How can a binder grip a surface where oily side chains lie among charged ones, beside a strand whose backbone offers hydrogen bonds? This is the problem posed by a site on the mRNA interferase RelE. Covering nonpolar surface is generally favorable, but polar groups that lose their water need new partners.

The RelE sequence is: MKYSIEFSRRAARQIDELEATLRIRVIKKIEALSDNPRPLGVQKLVGSENDYRIRIGDYRVVYEIRDSVLVVIVIKVTHRRQVYG

The starting binder, a nanobody, is: DVQLVESGGGLVQPGGSLRLSCAASGFTFDDYVMGWFRQAPGKEREFIGAINLKNGTTYYAVSEKGRFTISRDNSKNTLYLQMNSLRPEDTAVYYCAAGRDGPFYGIRRGYDYWGQGTLVTVSS

Predicted starting complex, target first:
Amino acid sequence: MKYSIEFSRRAARQIDELEATLRIRVIKKIEALSDNPRPLGVQKLVGSENDYRIRIGDYRVVYEIRDSVLVVIVIKVTHRRQVYG
Amino acid sequence: DVQLVESGGGLVQPGGSLRLSCAASGFTFDDYVMGWFRQAPGKEREFIGAINLKNGTTYYAVSEKGRFTISRDNSKNTLYLQMNSLRPEDTAVYYCAAGRDGPFYGIRRGYDYWGQGTLVTVSS
């Protein structure tokens, strides 16, 4: 069972702005969601009906799963930041 | 030489359907990601969707809301875009593009080869 992948405009921009090596890693991880939208280690977001988060290095990918139509919607791709006190 | 040739554009009434084709030559078809883009007059080129030809994974911009479907026929080295429920704002020149190295270089960039485009006009 293979899901198609949709990108919000925000997510598409965020991916396109990544450094090339990291962009390829992120895209490959997102592509794997088409075969398994709930991989080992995925986190379902509290308070959402069907939103999930995966981590890729210092980045997080937030997406929604629509099983009835076999679609994964990538909502955003954001960097984890470290703040010094 | 890599060549991409779009066809199937034309005039269609609102609510109608149209299927675009992109014939590809000059490369091993399933080593590439191929995509569809469009450009309306006075606007920036817009990503529609793409397919990783090796594994068949399809990607879409959310704004199309399921009206457009990408498919392929590897035996004919041809990519398709099925467009349904067409609206006047879908009027644009439609381009296919191809890029290699993994599923694709990026969502809206990293495509090395482009066709010359086919015009789609949606009007009564």
């Amino acid at each position: 069972m293979k899901y198609s992948i949709e990108f919000s405009r925000r997510a598409a921009r965020q991916i396109d702005e990544l450094e090339a090596t990291l962009r390829i890693r992120v895209i490959k991880k997102i592509e794997a969601l088409s075969d398994n939208p709930r991989p080992l280690g995925v986190q379902k977001l509290v308070g959402s009906e069907n939103d999930y988060r995966i981590r890729i290095g210092d980045y997080r990918v937030v997406y929604e799963i629509r099983d009835s139509v076999l679609v994964v919607i990538v909502i955003k791709v954001t960097h984890r930041r470290q703040v010094y006190g | 030489d890599v060549q991409l040739v779009e066809s199937g554009g034309g005039l269609v009434q609102p609510g109608g359907s149209l299927r675009l084709s992109c014939a590809a030559s000059g490369f091993t078809f399933d080593d590439y990601v191929m995509g569809w883009f469009r450009q309306a007059p006075g606007k920036e080129r817009e990503f529609i969707g793409a397919i990783n030809l090796k594994n068949g994974t399809t990607y879409y911009a959310v704004s199309e809301k399921g009206r457009f479907t990408i498919s392929r026929d590897n035996s004919k080295n041809t990519l398709y875009l099925q467009m349904n429920s067409l609206r006047p704002e879908d009027t644009a020149v439609y381009y296919c593009a191809a890029g290699r190295d993994g599923p694709f270089y990026g969502i809206r960039r990293g495509y090395d080869y482009w066709g010359q485009g086919t015009l789609v006009t949606v009007s009564s």

All structures and effects described here come from computation, and none from experiment. Numbering runs sequentially along each chain, without an antibody scheme. Target residues are always marked as RelE's, and all others belong to the nanobody. Each variant is made from and compared with the parent, the best design so far.

At the start, the backbones of T58, Y60 and V62 pair with RelE's strand at I5 and F7. In CDR2, N52, N55 and Y59 hydrogen-bond to RelE's E31, while CDR3 reaches the helices at RelE's D16 and I27.

## Variant 1

Is binding to RelE preserved in the T58V, Y59N, R108T variant? No, it is predicted to fall sharply. In the parent, Y59 rests against RelE's I5 and F7 and hydrogen-bonds to its E31, T58 binds through its backbone, and R108 has no lasting contact. The variant has no reliable docked position. Asparagine is probably too short and polar to replace the tyrosine, though the other substitutions may contribute.

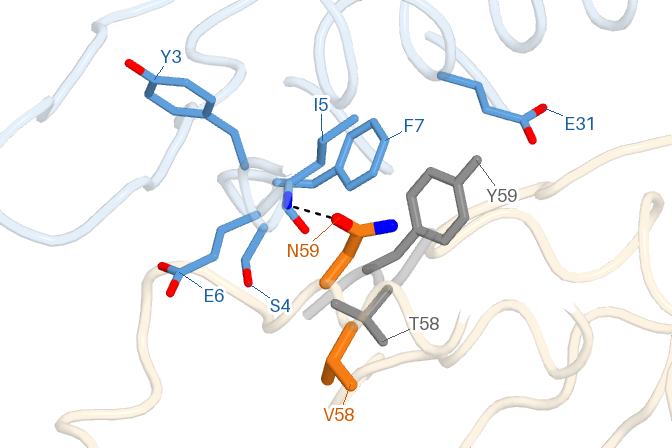
Y59N and T58V beside RelE's I5, F7 and E31, with old side chains gray, new ones orange and target residues blue. In every panel, a dashed line is a polar contact in that particular model; the discussion ignores those that don't recur across predictions.

## Variant 2

What do D31N, F104G and R108A do to affinity? They greatly lower the predicted affinity, and no convincing complex forms. Of the replaced residues, only F104 steadily touches the target, at RelE's I27. Glycine removes that side chain and may loosen CDR3, but its effect cannot be separated from the others.

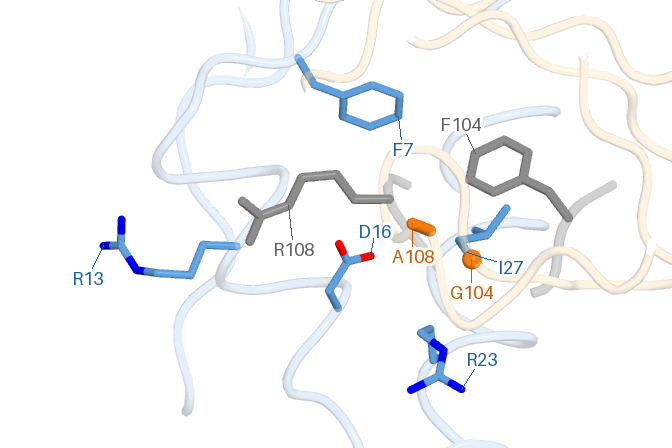
F104G and R108A, overlaid on the parent's pose, with RelE's D16, R23 and I27.

## Variant 3

Is the combination of T58H, Y59N and R109F harmful or helpful? Very harmful, the prediction suggests. R109F removes a positive charge near RelE's R23, which could ease repulsion, yet the nanobody can no longer be placed with confidence. As in variant 1, positions 58 and 59 both change, so suspicion falls on the grip around RelE's I5, F7 and E31.

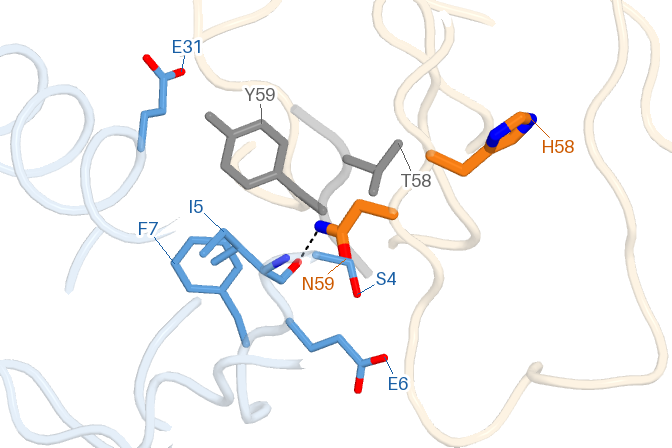
Y59N and T58H alongside RelE's I5, F7 and E31.

## Variant 4

Do G56D, Y105F and I107S make this a better binder? Yes, they are predicted to. Y105 only grazes RelE's I27, whereas F105, lacking the hydroxyl, settles against the nonpolar side chains of RelE's F7 and I27. I107 leans on RelE's D16 and bonds to it through the backbone. S107 also hydrogen-bonds there, and is plausibly a better neighbor for a carboxylate. Position 56 only brushes RelE's K2, before and after.

Elsewhere, R109 gains a salt bridge to RelE's D16, F104 meets the same residue, and T57 reaches RelE's I5. The substitutions share the credit and all pass into the new parent.

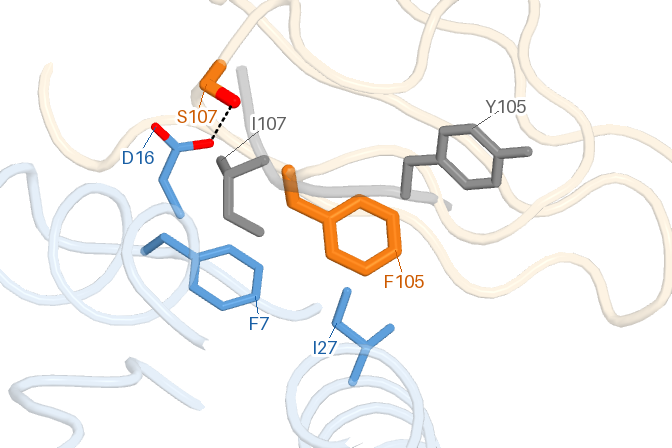
Y105F and I107S near RelE's F7, D16 and I27, with the old binder overlaid on the new pose.

## Variant 5

Is binding preserved with P103A and F105T? Yes, predicted binding is essentially preserved. Alanine gives up the proline's faint touch on RelE's I27. T105 keeps RelE's I27 and trades its F7 for its I15, which may compensate for the missing ring. T57 also leaves RelE's I5, and F104 leaves RelE's D16. With no clear gain, the parent stays.

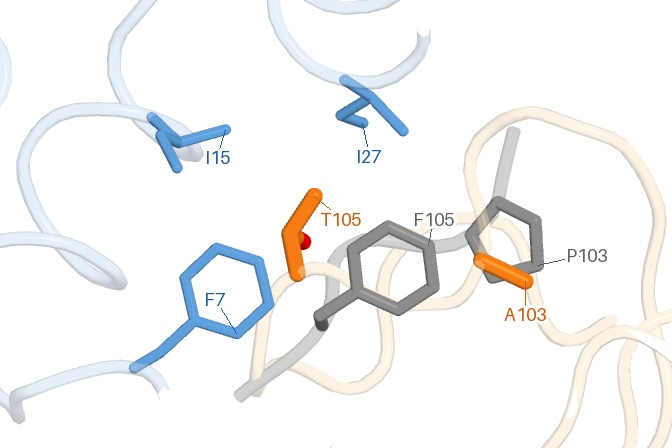
F105T and P103A with RelE's F7, I15 and I27.

## Variant 6

What happens to affinity with T57I, Y59D, F104R and F105M? The computed affinity drops steeply, with no dependable binding arrangement. The parent uses these positions to cover RelE's I5, F7 and I27 and to hydrogen-bond to its E31 and S34. Y59D is a likely culprit, since it would put a negative charge near RelE's E31, but nothing here isolates it.

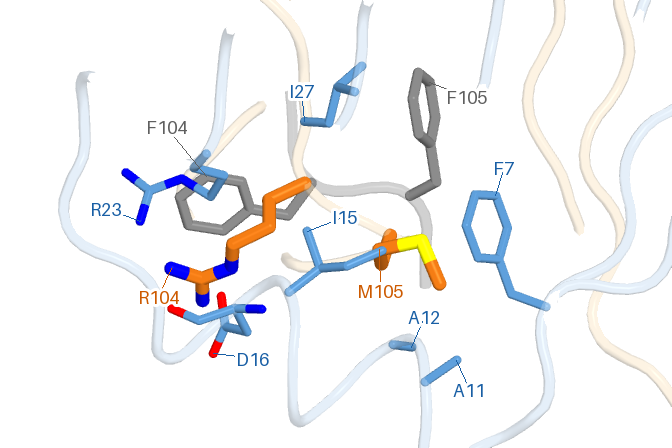
F104R and F105M, superimposed on the parent's pose, near RelE's F7, D16, R23 and I27.

## Variant 7

Is pairing T57N with F105Y harmful or helpful? Severely harmful, according to the model, which finds no trustworthy complex. In the parent, T57 touches RelE's I5 and E31 and bonds to its S34, while F105 covers its F7 and I27. Tyrosine at 105 allows docking in the starting design, which points tentatively to the loss of threonine's compact, branched shape at 57. The restored hydroxyl at 105 may also cost something.

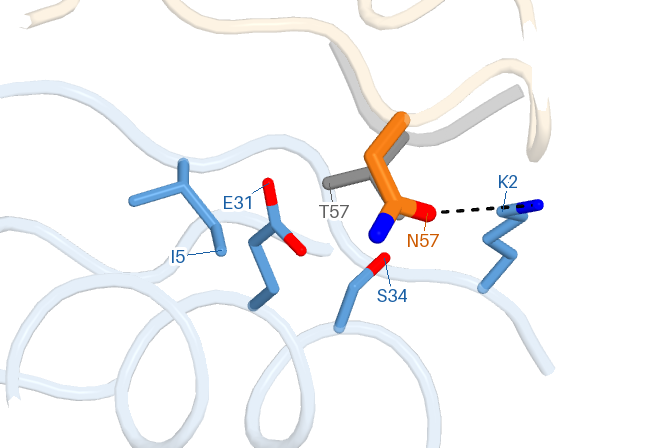
T57N among RelE's K2, I5, E31 and S34.

## Variant 8

Do F104R and G106L make a better binder? Yes, in the model they do. G106 scarcely reaches RelE's A12, whereas leucine lies against RelE's F7, A12 and I15, and covering this nonpolar patch plausibly drives the gain. Position 104 leaves RelE's D16 and I27 to lie along its R23. Arginines can stack despite their like charges, but whether R104 helps is unresolved.

P103 now contacts RelE's R23 and I24, and E46 forms a salt bridge to RelE's R9. Meanwhile T57 lets go of RelE's I5 and S34, and Y59 loses its packing against RelE's E31. Both substitutions carry forward.

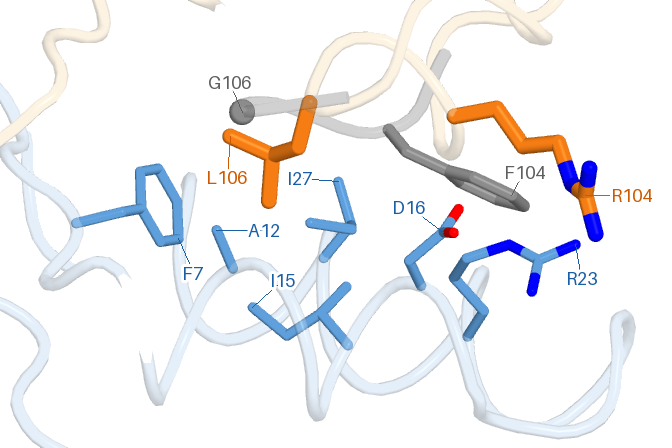
F104R and G106L facing RelE's F7, A12, I15 and R23.

## Variant 9

Does the S107G, R109Y variant preserve binding? No, modelled binding is much reduced. The parent holds RelE's D16 through a hydrogen bond from S107 and a salt bridge from R109. Glycine hardly touches that aspartate, and tyrosine finds no stable partner, so the carboxylate's lost pairing probably explains the drop. E46 and Y60 also lose contact with RelE's R9 and S4, respectively, and renewed CDR2 contacts with RelE's E31 and S34 do not make up the difference.

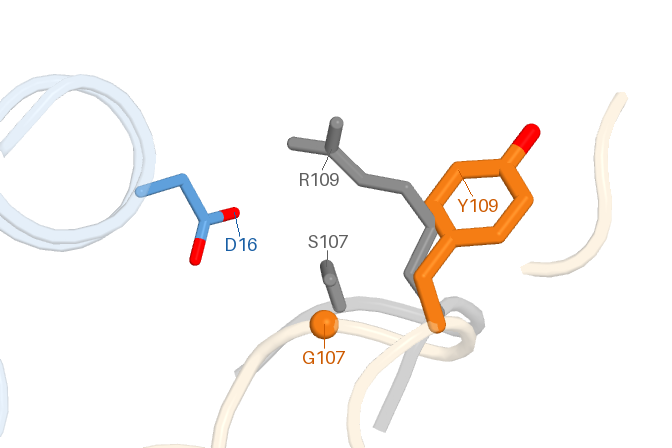
S107G and R109Y around RelE's D16.

## Variant 10

What do N52R, R104Q and F105S do to affinity? They are expected to lower it drastically, and the bound position becomes uncertain. The replaced residues meet RelE's E31, R23, F7 and I27. Arginine could complement RelE's E31 in charge but may be too long for the space N52 occupies. Serine at 105 lacks even the methyl group of the threonine tolerated earlier. Either could be responsible.

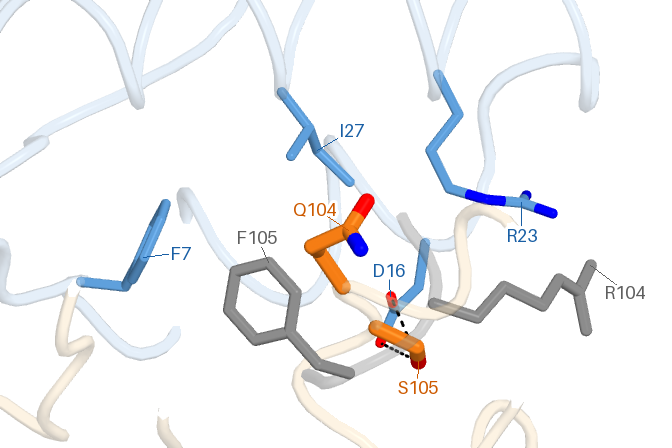
F105S and R104Q near RelE's F7, R23 and I27.

## Variant 11

Are K54N, N55G, G99A and P103T harmful or helpful together? Helpful, by prediction. T103 keeps the proline's contacts with RelE's R23 and I24, extends to its I27, and adds a hydrogen bond to that arginine. With both a methyl and a hydroxyl, threonine seems suited to this boundary between nonpolar and charged surface.

Positions 54 and 99 have no steady contact before or after. G55 gives up the asparagine's bonds to RelE's K2 and E31. D56 now presses against RelE's K2 as T57 loses a hydrogen bond to it, and the E46 salt bridge disappears. P103T is the most visible candidate for the gain, though untested alone, and the whole set enters the parent.

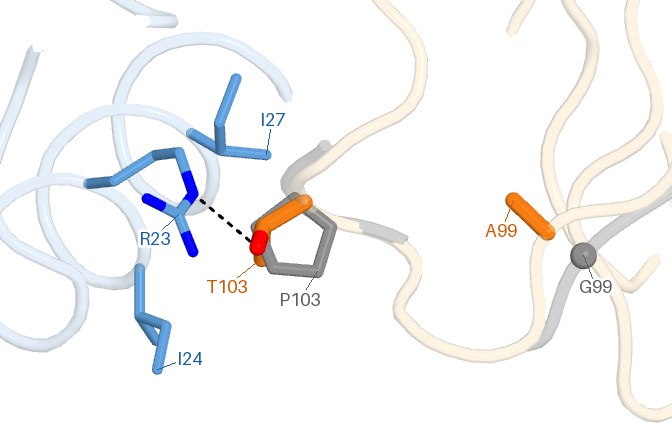
P103T and G99A with RelE's R23, I24 and I27.

## Variant 12

Do T57N, Y59L and R104W improve the binder? No, it is predicted to be far worse, with no well-defined complex. In the parent, T57 and Y59 both meet RelE's E31, and R104 lies along its R23. Leucine is nonpolar enough for RelE's I5 and F7 but cannot supply tyrosine's hydrogen bond. T57N, shared with variant 7, is also suspect.

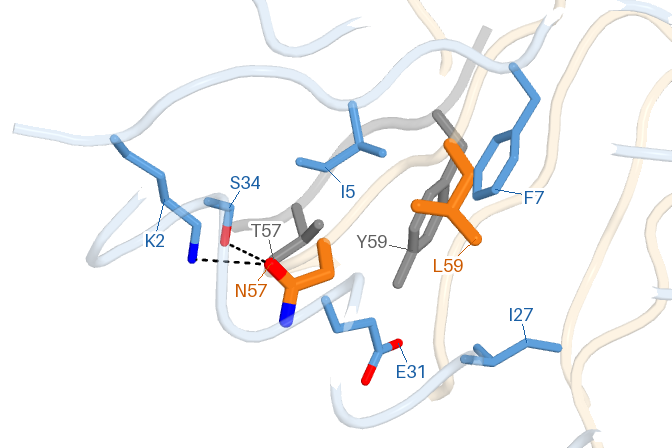
Y59L and T57N beside RelE's I5, F7, E31 and S34.

## Variant 13

Is binding preserved with G102F, T103Y, R104Y and R109H? No, computed binding is reduced. F102 turns a glancing contact into packing against RelE's I27 and E31. Y103 adds RelE's K28 and bonds to its R23 through the backbone, while Y104 meets that arginine without a like charge. However, H109 loses the arginine's hold on RelE's D16, S107 loses its bond there too, and L106 slips off RelE's A12. The added aromatic packing apparently cannot repay these losses.

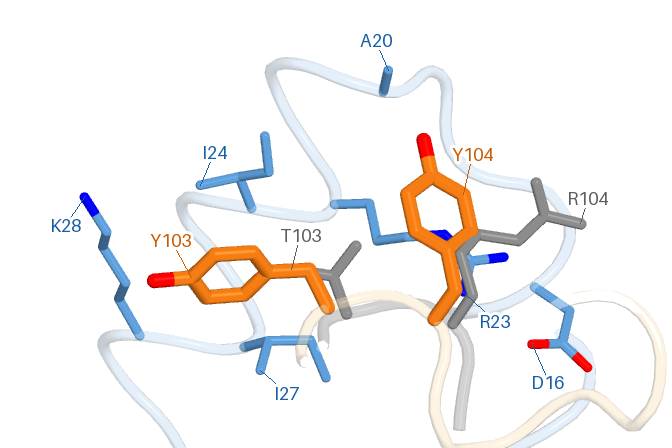
T103Y and R104Y along RelE's R23, I24, I27 and K28.

## Variant 14

How does affinity respond to D56Y, Y59M, F105E and L106S? It is predicted to plunge, and no credible docking remains. D56Y removes the salt bridge that the parent now makes to RelE's K2, and Y59M removes the hydroxyl that serves RelE's E31. Glutamate and serine would offer polar groups to the oily patch around RelE's F7. Any of these mismatches could matter.

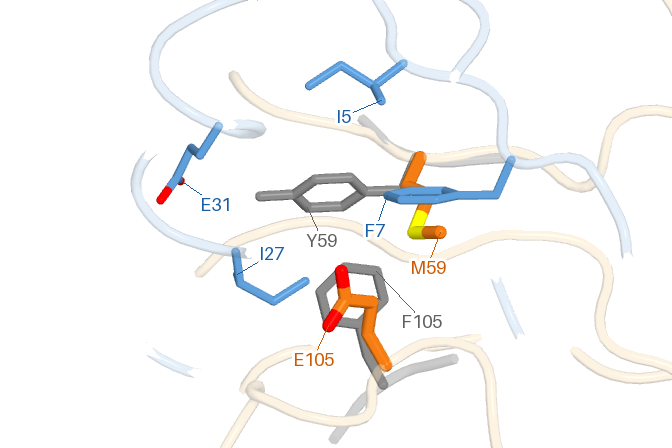
Y59M and F105E, placed on the parent's pose, with RelE's I5, F7, I27 and E31.

## Variant 15

Is the set Y59G, F105L, L106I and R109Y harmful or helpful? Very harmful, it appears from the model, which cannot settle on a complex. Positions 105 and 106 stay nonpolar, though their shapes change. The likelier causes are the loss of Y59's ring over RelE's I5 and F7 and of R109's charge at RelE's D16.

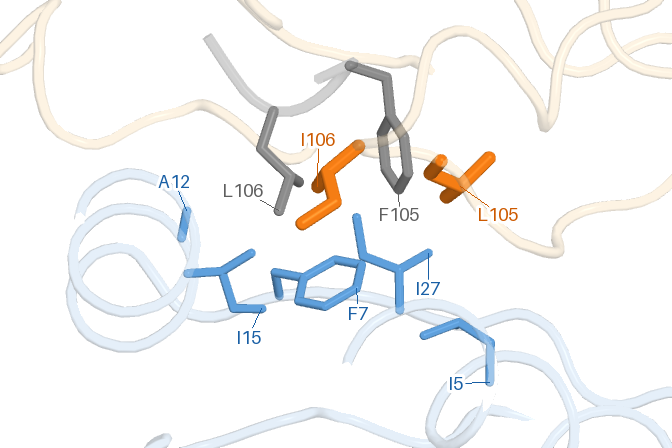
L106I and F105L near RelE's F7, A12, I15 and I27.

## Variant 16

Do D31N, T57I, T103P and R108A make a better binder? No, a much worse one is predicted. Proline at 103 keeps only RelE's I24, giving up its R23 and I27. I57 adds packing against RelE's S34 and Y59 against its E31, but N52 loses its hydrogen bond to that glutamate. Positions 31 and 108 still make no regular contact. The lost hydrogen bonds may matter, though earlier parents carry P103, so the contacts do not fully explain so large a drop.

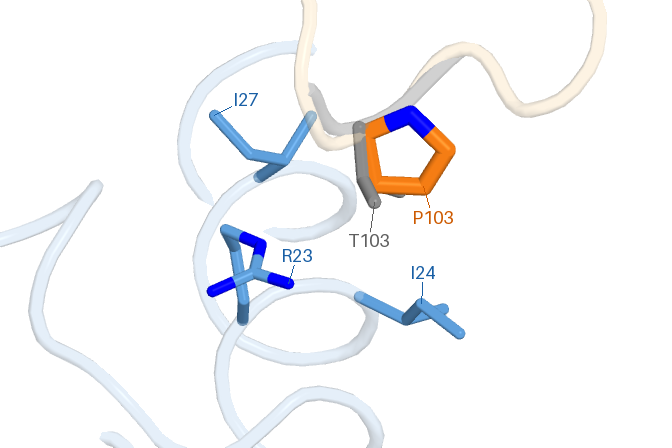
T103P beside RelE's R23, I24 and I27.

## What RelE wants from a binder

The best design is variant 11, predicted to bind far better than the start, with a confidently modelled interface. It carries K54N, N55G, G56D, G99A, P103T, F104R, Y105F, G106L and I107S.

Its sequence is: DVQLVESGGGLVQPGGSLRLSCAASGFTFDDYVMGWFRQAPGKEREFIGAINLNGDTTYYAVSEKGRFTISRDNSKNTLYLQMNSLRPEDTAVYYCAAARDGTRFLSRRGYDYWGQGTLVTVSS

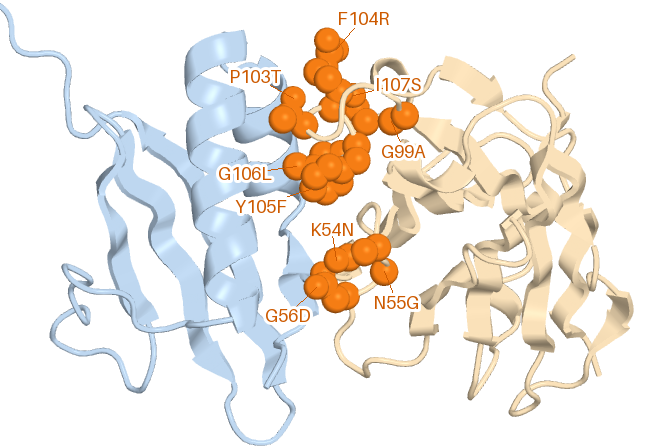
The final complex, with RelE pale blue, the nanobody pale orange and side chains that differ from the start as orange spheres.

The predictions favor a binder that pairs the backbones of T58, Y60 and V62 with RelE's strand and keeps tyrosine at 59, its ring on RelE's I5 and F7 and its hydroxyl joining N52 at RelE's E31. Every variant that replaces Y59 or T57 fares far worse, although always in company with other substitutions.

In CDR3, they favor nonpolar side chains at 105 and 106 over RelE's F7, A12, I15 and I27. Phenylalanine and leucine serve here, and threonine appears tolerable at 105. The charged rim calls for polar partners: S107 and R109 for RelE's D16, T103 and the salt-bridging D101 for RelE's R23, and D56 for RelE's K2.

The predictions argue against leaving RelE's D16 unpaired, presenting serine or glutamate to the nonpolar patch, and adding bulky rings at the expense of hydrogen bonds and salt bridges.